Student: The target is a lamin tail domain from Clostridiaceae: METATSNTGIVISDIDKVGEIVTIKNTSGVDVNLEGWTLVSVTGDQRYTFGDFVIKAGASITIASGKSEGDIKWCAANIWNNSGDDFGVLMDDKGSVFSSFED

The starting binder is a nanobody: QVKLEESGGGLVQAGRSLRLSCAASEHLSDLALIGWFRQAPGKERESVAVIDIQLDSISYADSVKGRFTISRDNAKKTLYLQMNSLKPEDTAVYYCAALDTDPSSRISWGQGTQVTVSS

Computed backbone of the complex, before any changes:
Amino acid sequence: METATSNTGIVISDIDKVGEIVTIKNTSGVDVNLEGWTLVSVTGDQRYTFGDFVIKAGASITIASGKSEGDIKWCAANIWNNSGDDFGVLMDDKGSVFSSFED
Amino acid sequence: QVKLEESGGGLVQAGRSLRLSCAASEHLSDLALIGWFRQAPGKERESVAVIDIQLDSISYADSVKGRFTISRDNAKKTLYLQMNSLKPEDTAVYYCAALDTDPSSRISWGQGTQVTVSS
């Protein structure tokens, strides 16, 4: 592959604020270990720091809060604002923003 | 932690305009994200307009698209929100918020500026 246009992006693809599920997709061509990355709910100043977890190339994973279940459980409390606009951020362990998502 | 101070709020008639300012203690280019949020009485705080500094992208809440414009002046370390065609529903305390590039840092919030839109 000669092109420099490879996408190394790990992106938030959806926030289901009522269902308390965030979906993250690996749109890059490589497996990525998310250890030390953070997922932030901005309006509530809530953050999740990933442990040792590999998101495979092309895969989607779910991070659940509240009563929901997913590939990763964040917490039992509701995180996302059901009645107003919220904003999610995914940062790597160096503080680089890989994705932001307005729900 | 970056320090933020909002100004420019006030009482305004519906249909009129206001411009909010947010003075930052750091260069905006050193941040990961900066934006405007608002909280109306009895409601949860919500996003209004956000600049992702590193991705160089801007997001707006649907309720303000076409009416509000976020902008910045890096030399003055200042973020702006131009609010046109104001509606009573825009009445809220408006907050500036920023996230720096240290992944252990908390989000920095200003003290807020009141915007009241009368019919």

Where do they meet?

Tutor: The site includes target strand residues Asp45, Arg47, Phe87, Val89, Met91 and Ser100, helical Val42 and Thr43, and loops around Asp85 and Val97. The nanobody uses its three CDR loops and its framework, numbered sequentially here. Every structure and binding effect we discuss is computed, and none is measured. Mutations are always in the binder, and each step is compared with the baseline, the best design so far.

Student: How do p.Gln54Trp, p.Ser104Gly and p.Ile107Val together affect the favourability of binding?

Tutor: It is predicted to go down. In CDR2, Gln54 hydrogen-bonds to the backbone of target Gly95 and Val97. In CDR3, Ile107 packs against target Val42 and Asp45, while Ser104 has no steady partner. The variant cannot be placed reliably, so its contacts are unknown and no single mutation takes the blame.

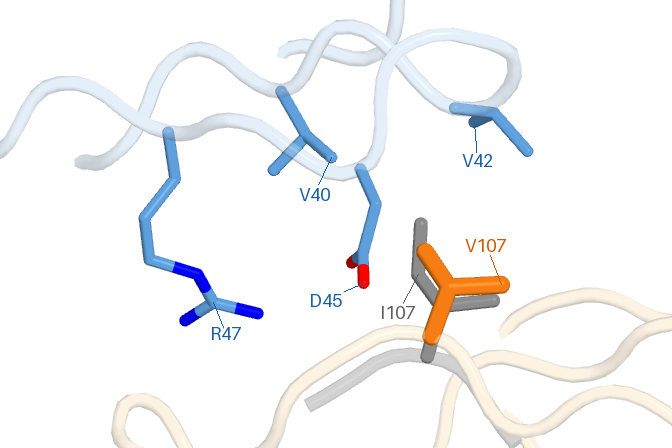
The p.Ile107Val change near target Val42 and Asp45, with the old side chain gray, the new one orange and target residues blue. In every panel, a dashed line is a polar contact in that particular model; the text goes by what most predictions agree on, which may be fewer bonds.

Student: Up, down or flat for p.Ser59Gly?

Tutor: Down, in the prediction, with no dependable pose. Ser59 in CDR2 only grazes target Phe87, so that contact explains little. Glycine may make the backbone too flexible.

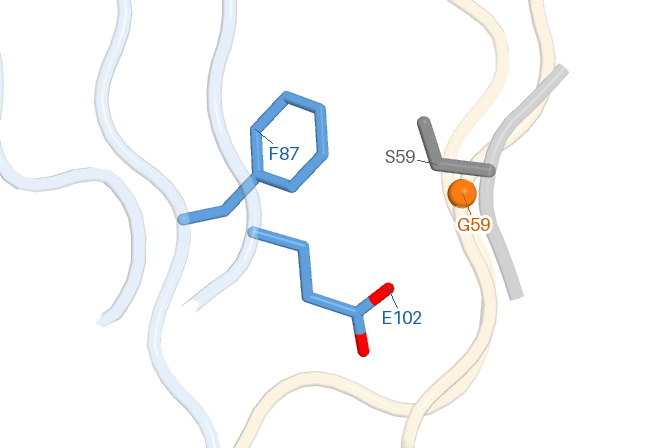
The p.Ser59Gly change near target Phe87 and Glu102.

Student: Do p.Val50Gln and p.Asp52His cost us anything?

Tutor: Yes, predicted binding falls. Both sit in CDR2, where Val50 rests on target Phe87 and Asp52 hydrogen-bonds to target Ser100. A polar amide may suit that ring less than valine does, but the new arrangement is uncertain and the two effects are inseparable.

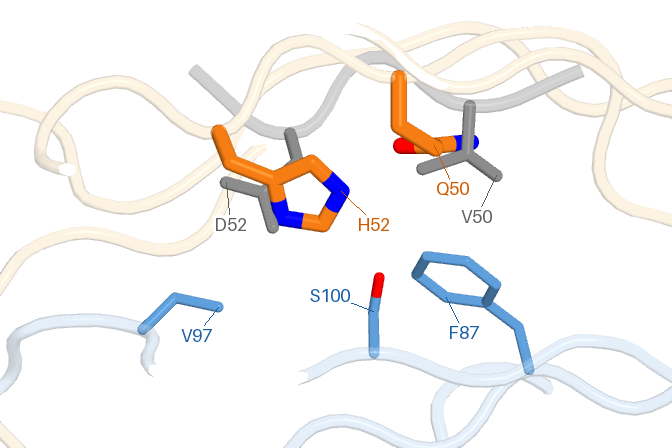
The p.Val50Gln and p.Asp52His changes near target Phe87, Val97 and Ser100.

Student: Gain, loss or neutral for p.Gln54Ser, p.Ser59Arg and p.Ser105Asp?

Tutor: A predicted loss, without a trustworthy pose. Serine may be too short for Gln54's bonds to the target backbone, and arginine adds bulk beside target Phe87. Ser105 in CDR3 bonds to target Arg47 through its backbone, which aspartate could in principle also do.

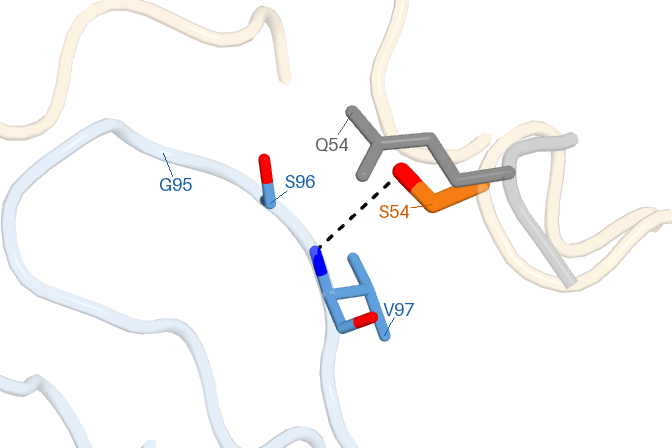
The p.Gln54Ser change near target Gly95, Ser96 and Val97.

Student: Would you expect p.Ser59Lys, p.Pro103Tyr and p.Ile107Leu to loosen the hold?

Tutor: Yes, it is expected to loosen. Pro103's backbone bonds to target Arg47, and its ring may help shape CDR3. The other mutations alter side chains beside target Phe87 and Val42. With the binder's position unresolved, the cause stays open.

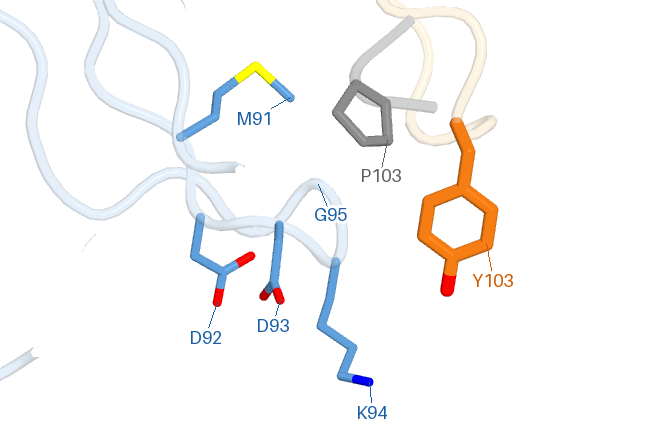
The p.Pro103Tyr change, laid onto the earlier design's pose, near target Met91 through Gly95.

Student: What happens to the favourability of binding with p.Ser105Tyr and p.Arg106Glu?

Tutor: It is predicted to stay about the same, so the starting design remains the baseline. Tyr105 keeps the backbone bond to target Arg47, which needs no particular side chain. Arg106 only brushes target Asp45 and Arg47, and Glu106 finds no steady partner. Binder Leu99 gains packing on target Val89, while binder Glu46 and Trp109 lose contacts with target Asp85 and Thr43.

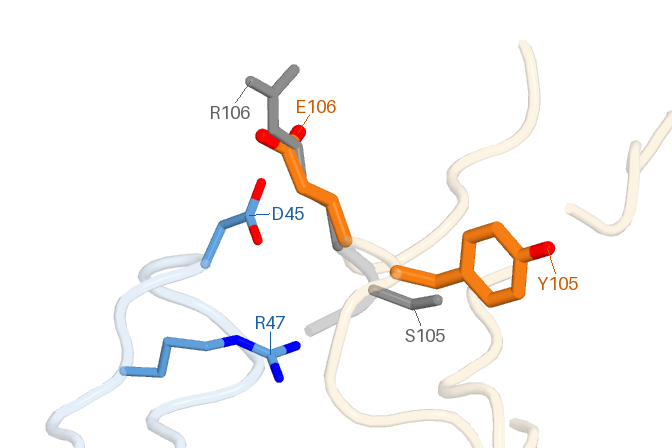
The p.Ser105Tyr and p.Arg106Glu changes near target Asp45 and Arg47.

Student: Is it up, down or flat with p.Asp52Glu, p.Gln54Val and p.Ser59Asn?

Tutor: Down, by prediction, and no clear pose emerges. Glutamate lengthens the side chain that bonds to target Ser100, and valine lacks the amide with which Gln54 can reach the target backbone. Either could matter, as could the asparagine near target Phe87.

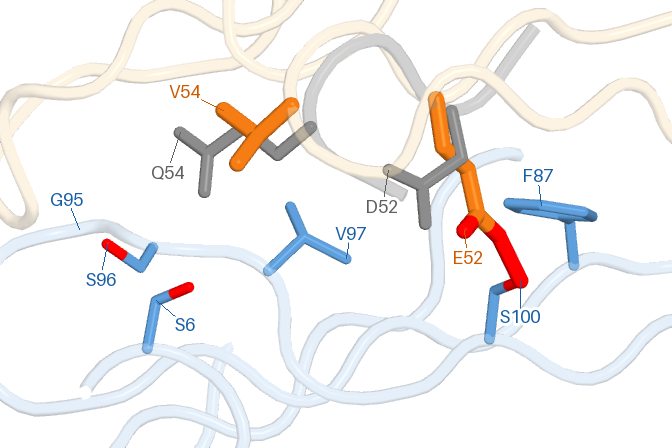
The p.Asp52Glu and p.Gln54Val changes near target Gly95, Val97 and Ser100.

Student: Is there a cost to p.Val50Phe alone?

Tutor: Yes, modelled binding weakens, and the placement becomes unreliable. Valine already packs against target Phe87, and a second ring may not fit. Together with the glutamine variant, this suggests a space suited to something small and nonpolar.

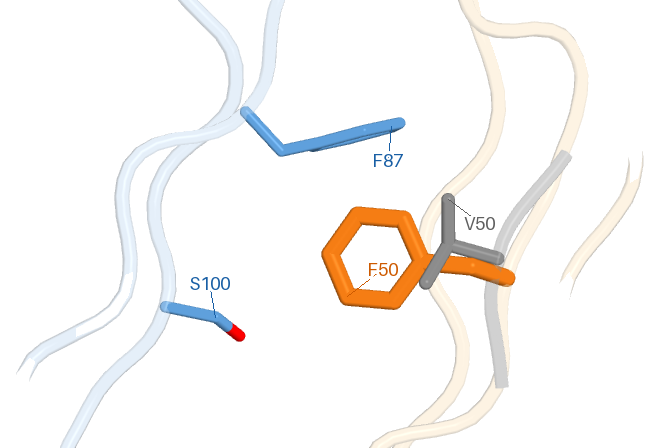
The p.Val50Phe change near target Phe87 and Ser100.

Student: How would you label p.Val50Phe with p.Pro103Asp and p.Ile107Lys?

Tutor: A large predicted loss. It is worse than the phenylalanine alone, so the CDR3 pair seems to add harm. Pro103's ring is gone, and a charge replaces Ile107's nonpolar surface against target Val42. There is no credible pose to tell us which matters more.

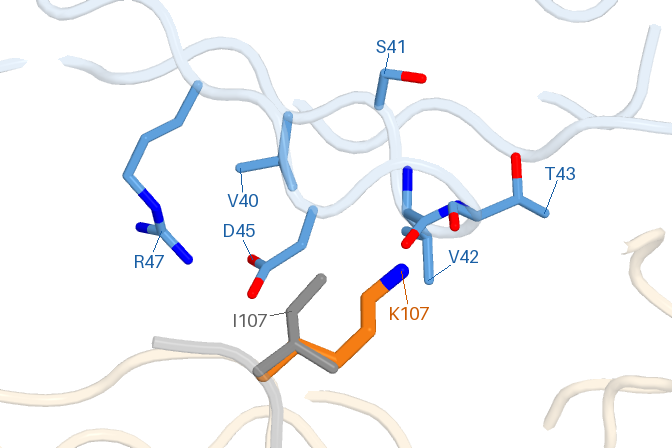
The p.Ile107Lys change, laid onto the earlier design's pose, near target Val42, Asp45 and Arg47.

Student: Should p.Asp52Tyr and p.Thr101His loosen the grip?

Tutor: Yes, the prediction is a looser grip and an uncertain pose. Tyrosine may crowd the spot where Asp52 bonds to target Ser100. Thr101 in CDR3 only skims target Met91, Lys94 and Gly95, and this pairing cannot show what histidine does there.

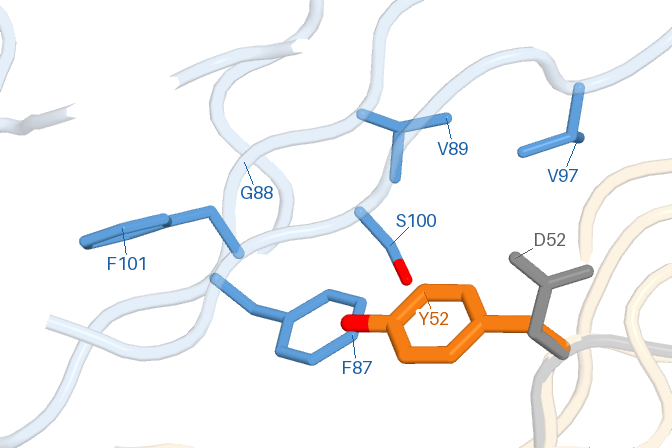
The p.Asp52Tyr change, laid onto the earlier design's pose, near target Phe87, Val97 and Ser100.

Student: How does p.Asp52Thr affect the favourability of binding?

Tutor: It is predicted to go up, and this becomes the baseline. Thr52 trades the hydrogen bond to target Ser100 for packing on target Val97. Binder Leu55 now packs on target Val97 and Ser99, and binder Pro103 on target Lys94, although the framework lets go of target Asn81. A compact, uncharged residue probably suits this partly nonpolar patch, since burying a carboxylate is costly.

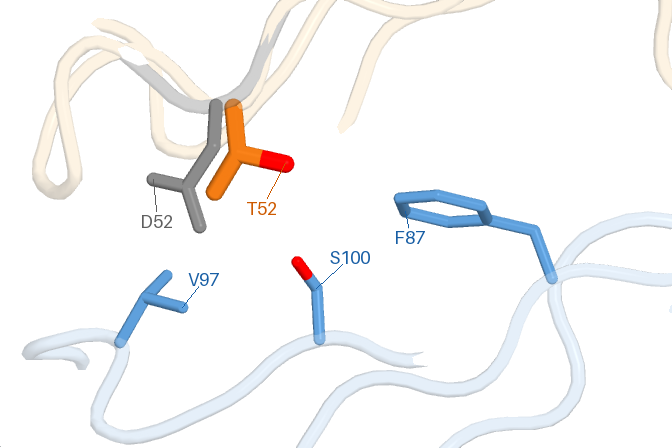
The p.Asp52Thr change near target Phe87, Val97 and Ser100.

Student: Up, down or flat when we add p.Leu33Ile and p.Ser105Lys?

Tutor: Far up, in the prediction, so both join the baseline. In the Thr52 design, Leu33 of CDR1 only grazes target Val42, Phe87 and Val89, whereas Ile33 packs on Val42. Lys105 keeps the backbone bond to target Arg47. Binder Thr52 gains packing on target Ser100 and binder Leu99 on target Val89, while binder Pro103 loses its packing. Isoleucine's shape may fit better, and lysine may suit an acidic target, but neither is isolated.

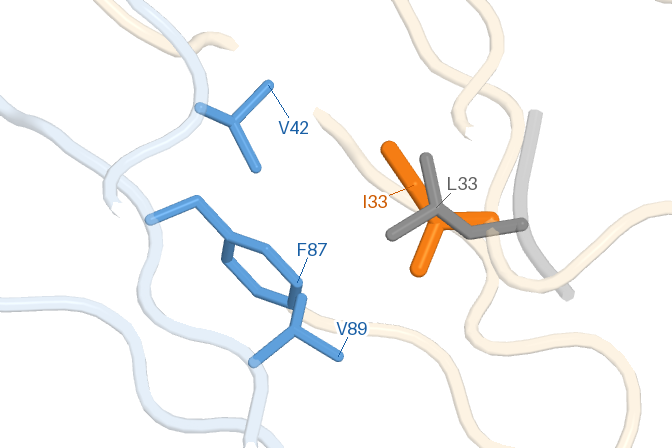
The p.Leu33Ile change near target Val42, Phe87 and Val89.

Student: Do we pay anything for p.Leu55Ile and p.Thr101His?

Tutor: Yes, predicted binding drops. His101 hydrogen-bonds to the backbone of target Gly95, where threonine packs. In CDR2, however, position 55 leaves target Val97 and Ser99 for target Thr5 and Asn7, and binder Gln54 loses its packing on Val97. Those polar neighbours may be poorer partners for a hydrophobic side chain.

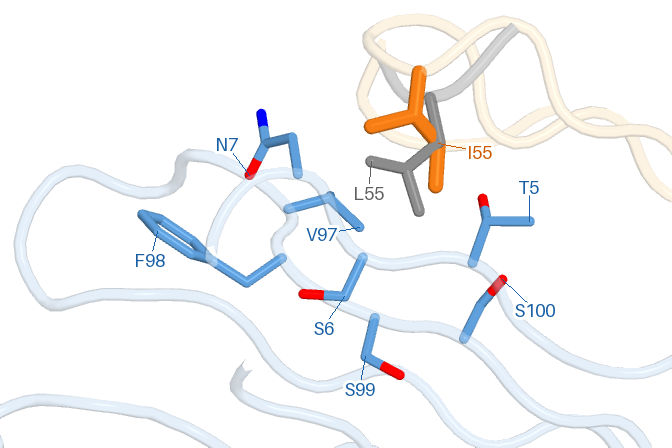
The p.Leu55Ile change near target Thr5, Asn7, Val97 and Ser99.

Student: Gain, loss or neutral for p.Ala32Trp, p.Ser59Asn and p.Lys105Ile?

Tutor: A large loss is predicted. In CDR1, Ala32 hardly reaches the target, while Trp32 lies on target Gly95, Ser96 and Val97 and bonds to the Gly95 backbone. Asn59 keeps serine's current packing on target Phe87, and Ile105 keeps the bond to target Arg47. But binder Thr52 and Gln54 lose packing on target Ser100 and Val97. The tryptophan may displace CDR2, or the missing charge may matter. New contacts alone do not make a better design.

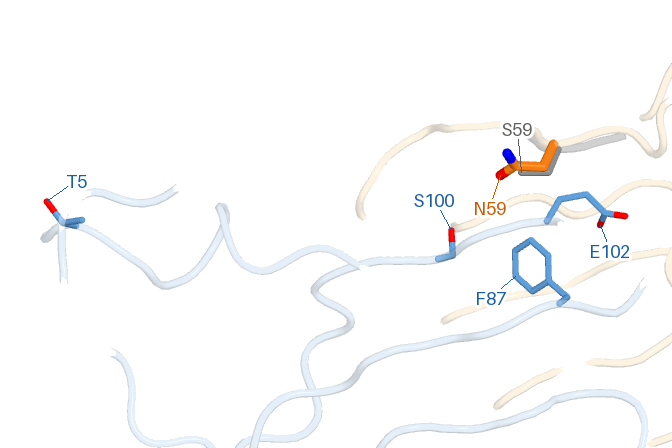
The p.Ser59Asn change near target Phe87, Ser100 and Glu102.

Student: Would p.Ser59Asn, p.Asp102Glu and p.Arg106Leu loosen the hold?

Tutor: Yes, a looser hold is expected. In this baseline, Arg106 forms a salt bridge with target Asp45 and bonds to its backbone. Leu106 does neither, and binder Ile107 also loses its backbone bond to Asp45. That is a plausible cause, though not an isolated one. Asn59 packs on target Phe87 and Glu102, while the binder's own position 102 goes from brushing target Arg47 to no steady contact.

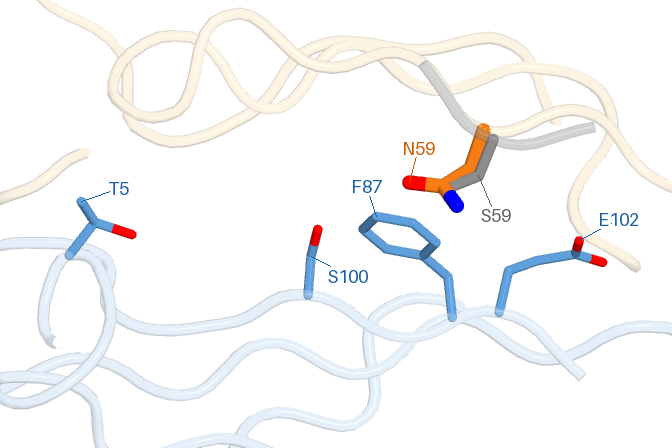
The p.Ser59Asn change near target Thr5, Phe87, Ser100 and Glu102.

Student: How is the favourability of binding affected by p.Thr52Asp and p.Lys105Pro?

Tutor: It is predicted to fall sharply. Thr52 now both bonds to and packs on target Ser100, and aspartate keeps only the bond, undoing an earlier gain. Pro105 retains the link to target Arg47 and packs on target Thr38 and Met91, but binder Pro103 and Ile107 lose their backbone bonds to target Arg47 and Asp45. Proline may bend CDR3 out of register.

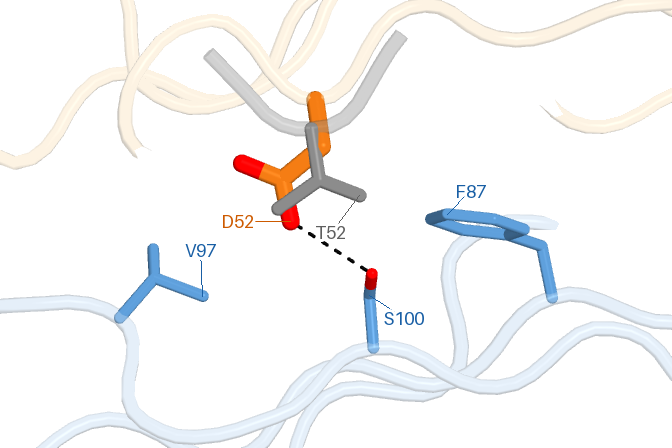
The p.Thr52Asp change near target Phe87, Val97 and Ser100.

Student: Up, down or flat for p.Thr101His by itself?

Tutor: About flat in the prediction, so the baseline stays. Histidine keeps the packing on target Gly95 and adds a bond to its backbone, perhaps repaying only the cost of shedding water. This points to Ile55 as the trouble in the earlier pair.

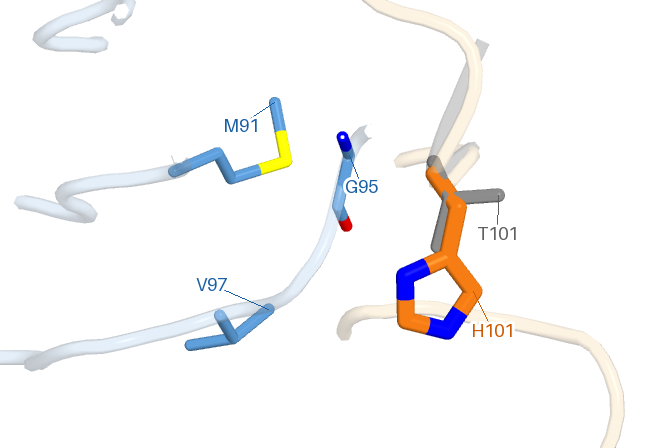
The p.Thr101His change near target Met91, Gly95 and Val97.

Student: Do p.Leu55Ile, p.Ser57Val and p.Thr101His cost us anything?

Tutor: No, they gain predicted binding, and all three are kept. Ile55 moves from leucine's partners, target Val97 and Ser99, to target Phe98. His101 bonds to and packs on target Gly95. Binder Gln54 swaps packing on target Val97 for packing and a hydrogen bond with target Ser96, and binder Ala32 settles on Val97. Only p.Ser57Val separates this from the pair that lost ground, yet Val57 has no steady contact, and Ser57 only grazes target Ser100. Valine may act indirectly, shaping CDR2 so that Ile55 meets an aromatic ring.

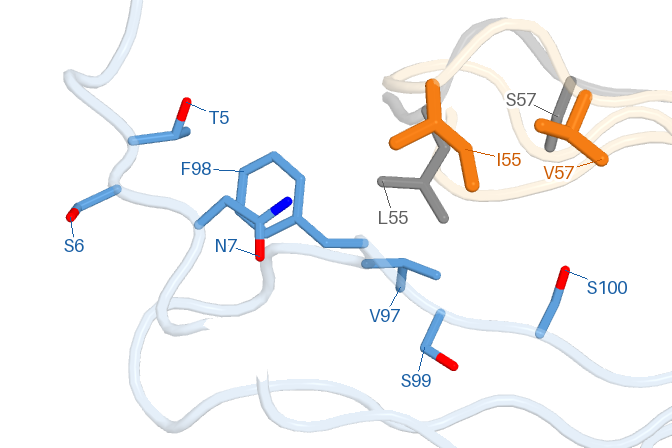
The p.Leu55Ile and p.Ser57Val changes near target Val97, Phe98, Ser99 and Ser100.

Student: Which design is best overall?

Tutor: That last one, carrying p.Leu33Ile, p.Asp52Thr, p.Leu55Ile, p.Ser57Val, p.Thr101His and p.Ser105Lys. It is predicted to bind far better than the start, with a confidently modelled interface.

Its sequence is: QVKLEESGGGLVQAGRSLRLSCAASEHLSDLAIIGWFRQAPGKERESVAVITIQIDVISYADSVKGRFTISRDNAKKTLYLQMNSLKPEDTAVYYCAALDHDPSKRISWGQGTQVTVSS

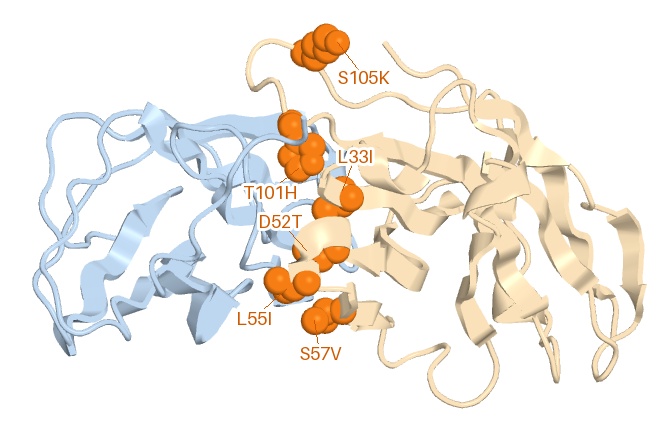
The whole final complex, with the target pale blue, the binder pale orange and side chains that differ from the start as orange spheres.

Student: So what does this target want from a binder?

Tutor: The predictions favor nonpolar cover for target Val42, Phe87, Val89 and Met91, supplied by binder Ile33, Val50, Leu99 and Ile107, with framework Phe37 and Trp109 at target Thr43. Along target Gly95 to Ser100, they favor a small, neutral threonine at binder position 52, a hydrogen-bonding glutamine at 54, and Ile55 when Val57 accompanies it. Backbone bonds also carry the interface, from binder Ser47 to target Asp85, Pro103 and Lys105 to target Arg47, and Ile107 to target Asp45.

They disfavor phenylalanine at binder position 50, glycine at 59 and aspartate at 52. More tentatively, since these come in combinations, avoid larger residues at 52, tryptophan at 32, proline at 105, and replacing Gln54, Pro103 or Ile107.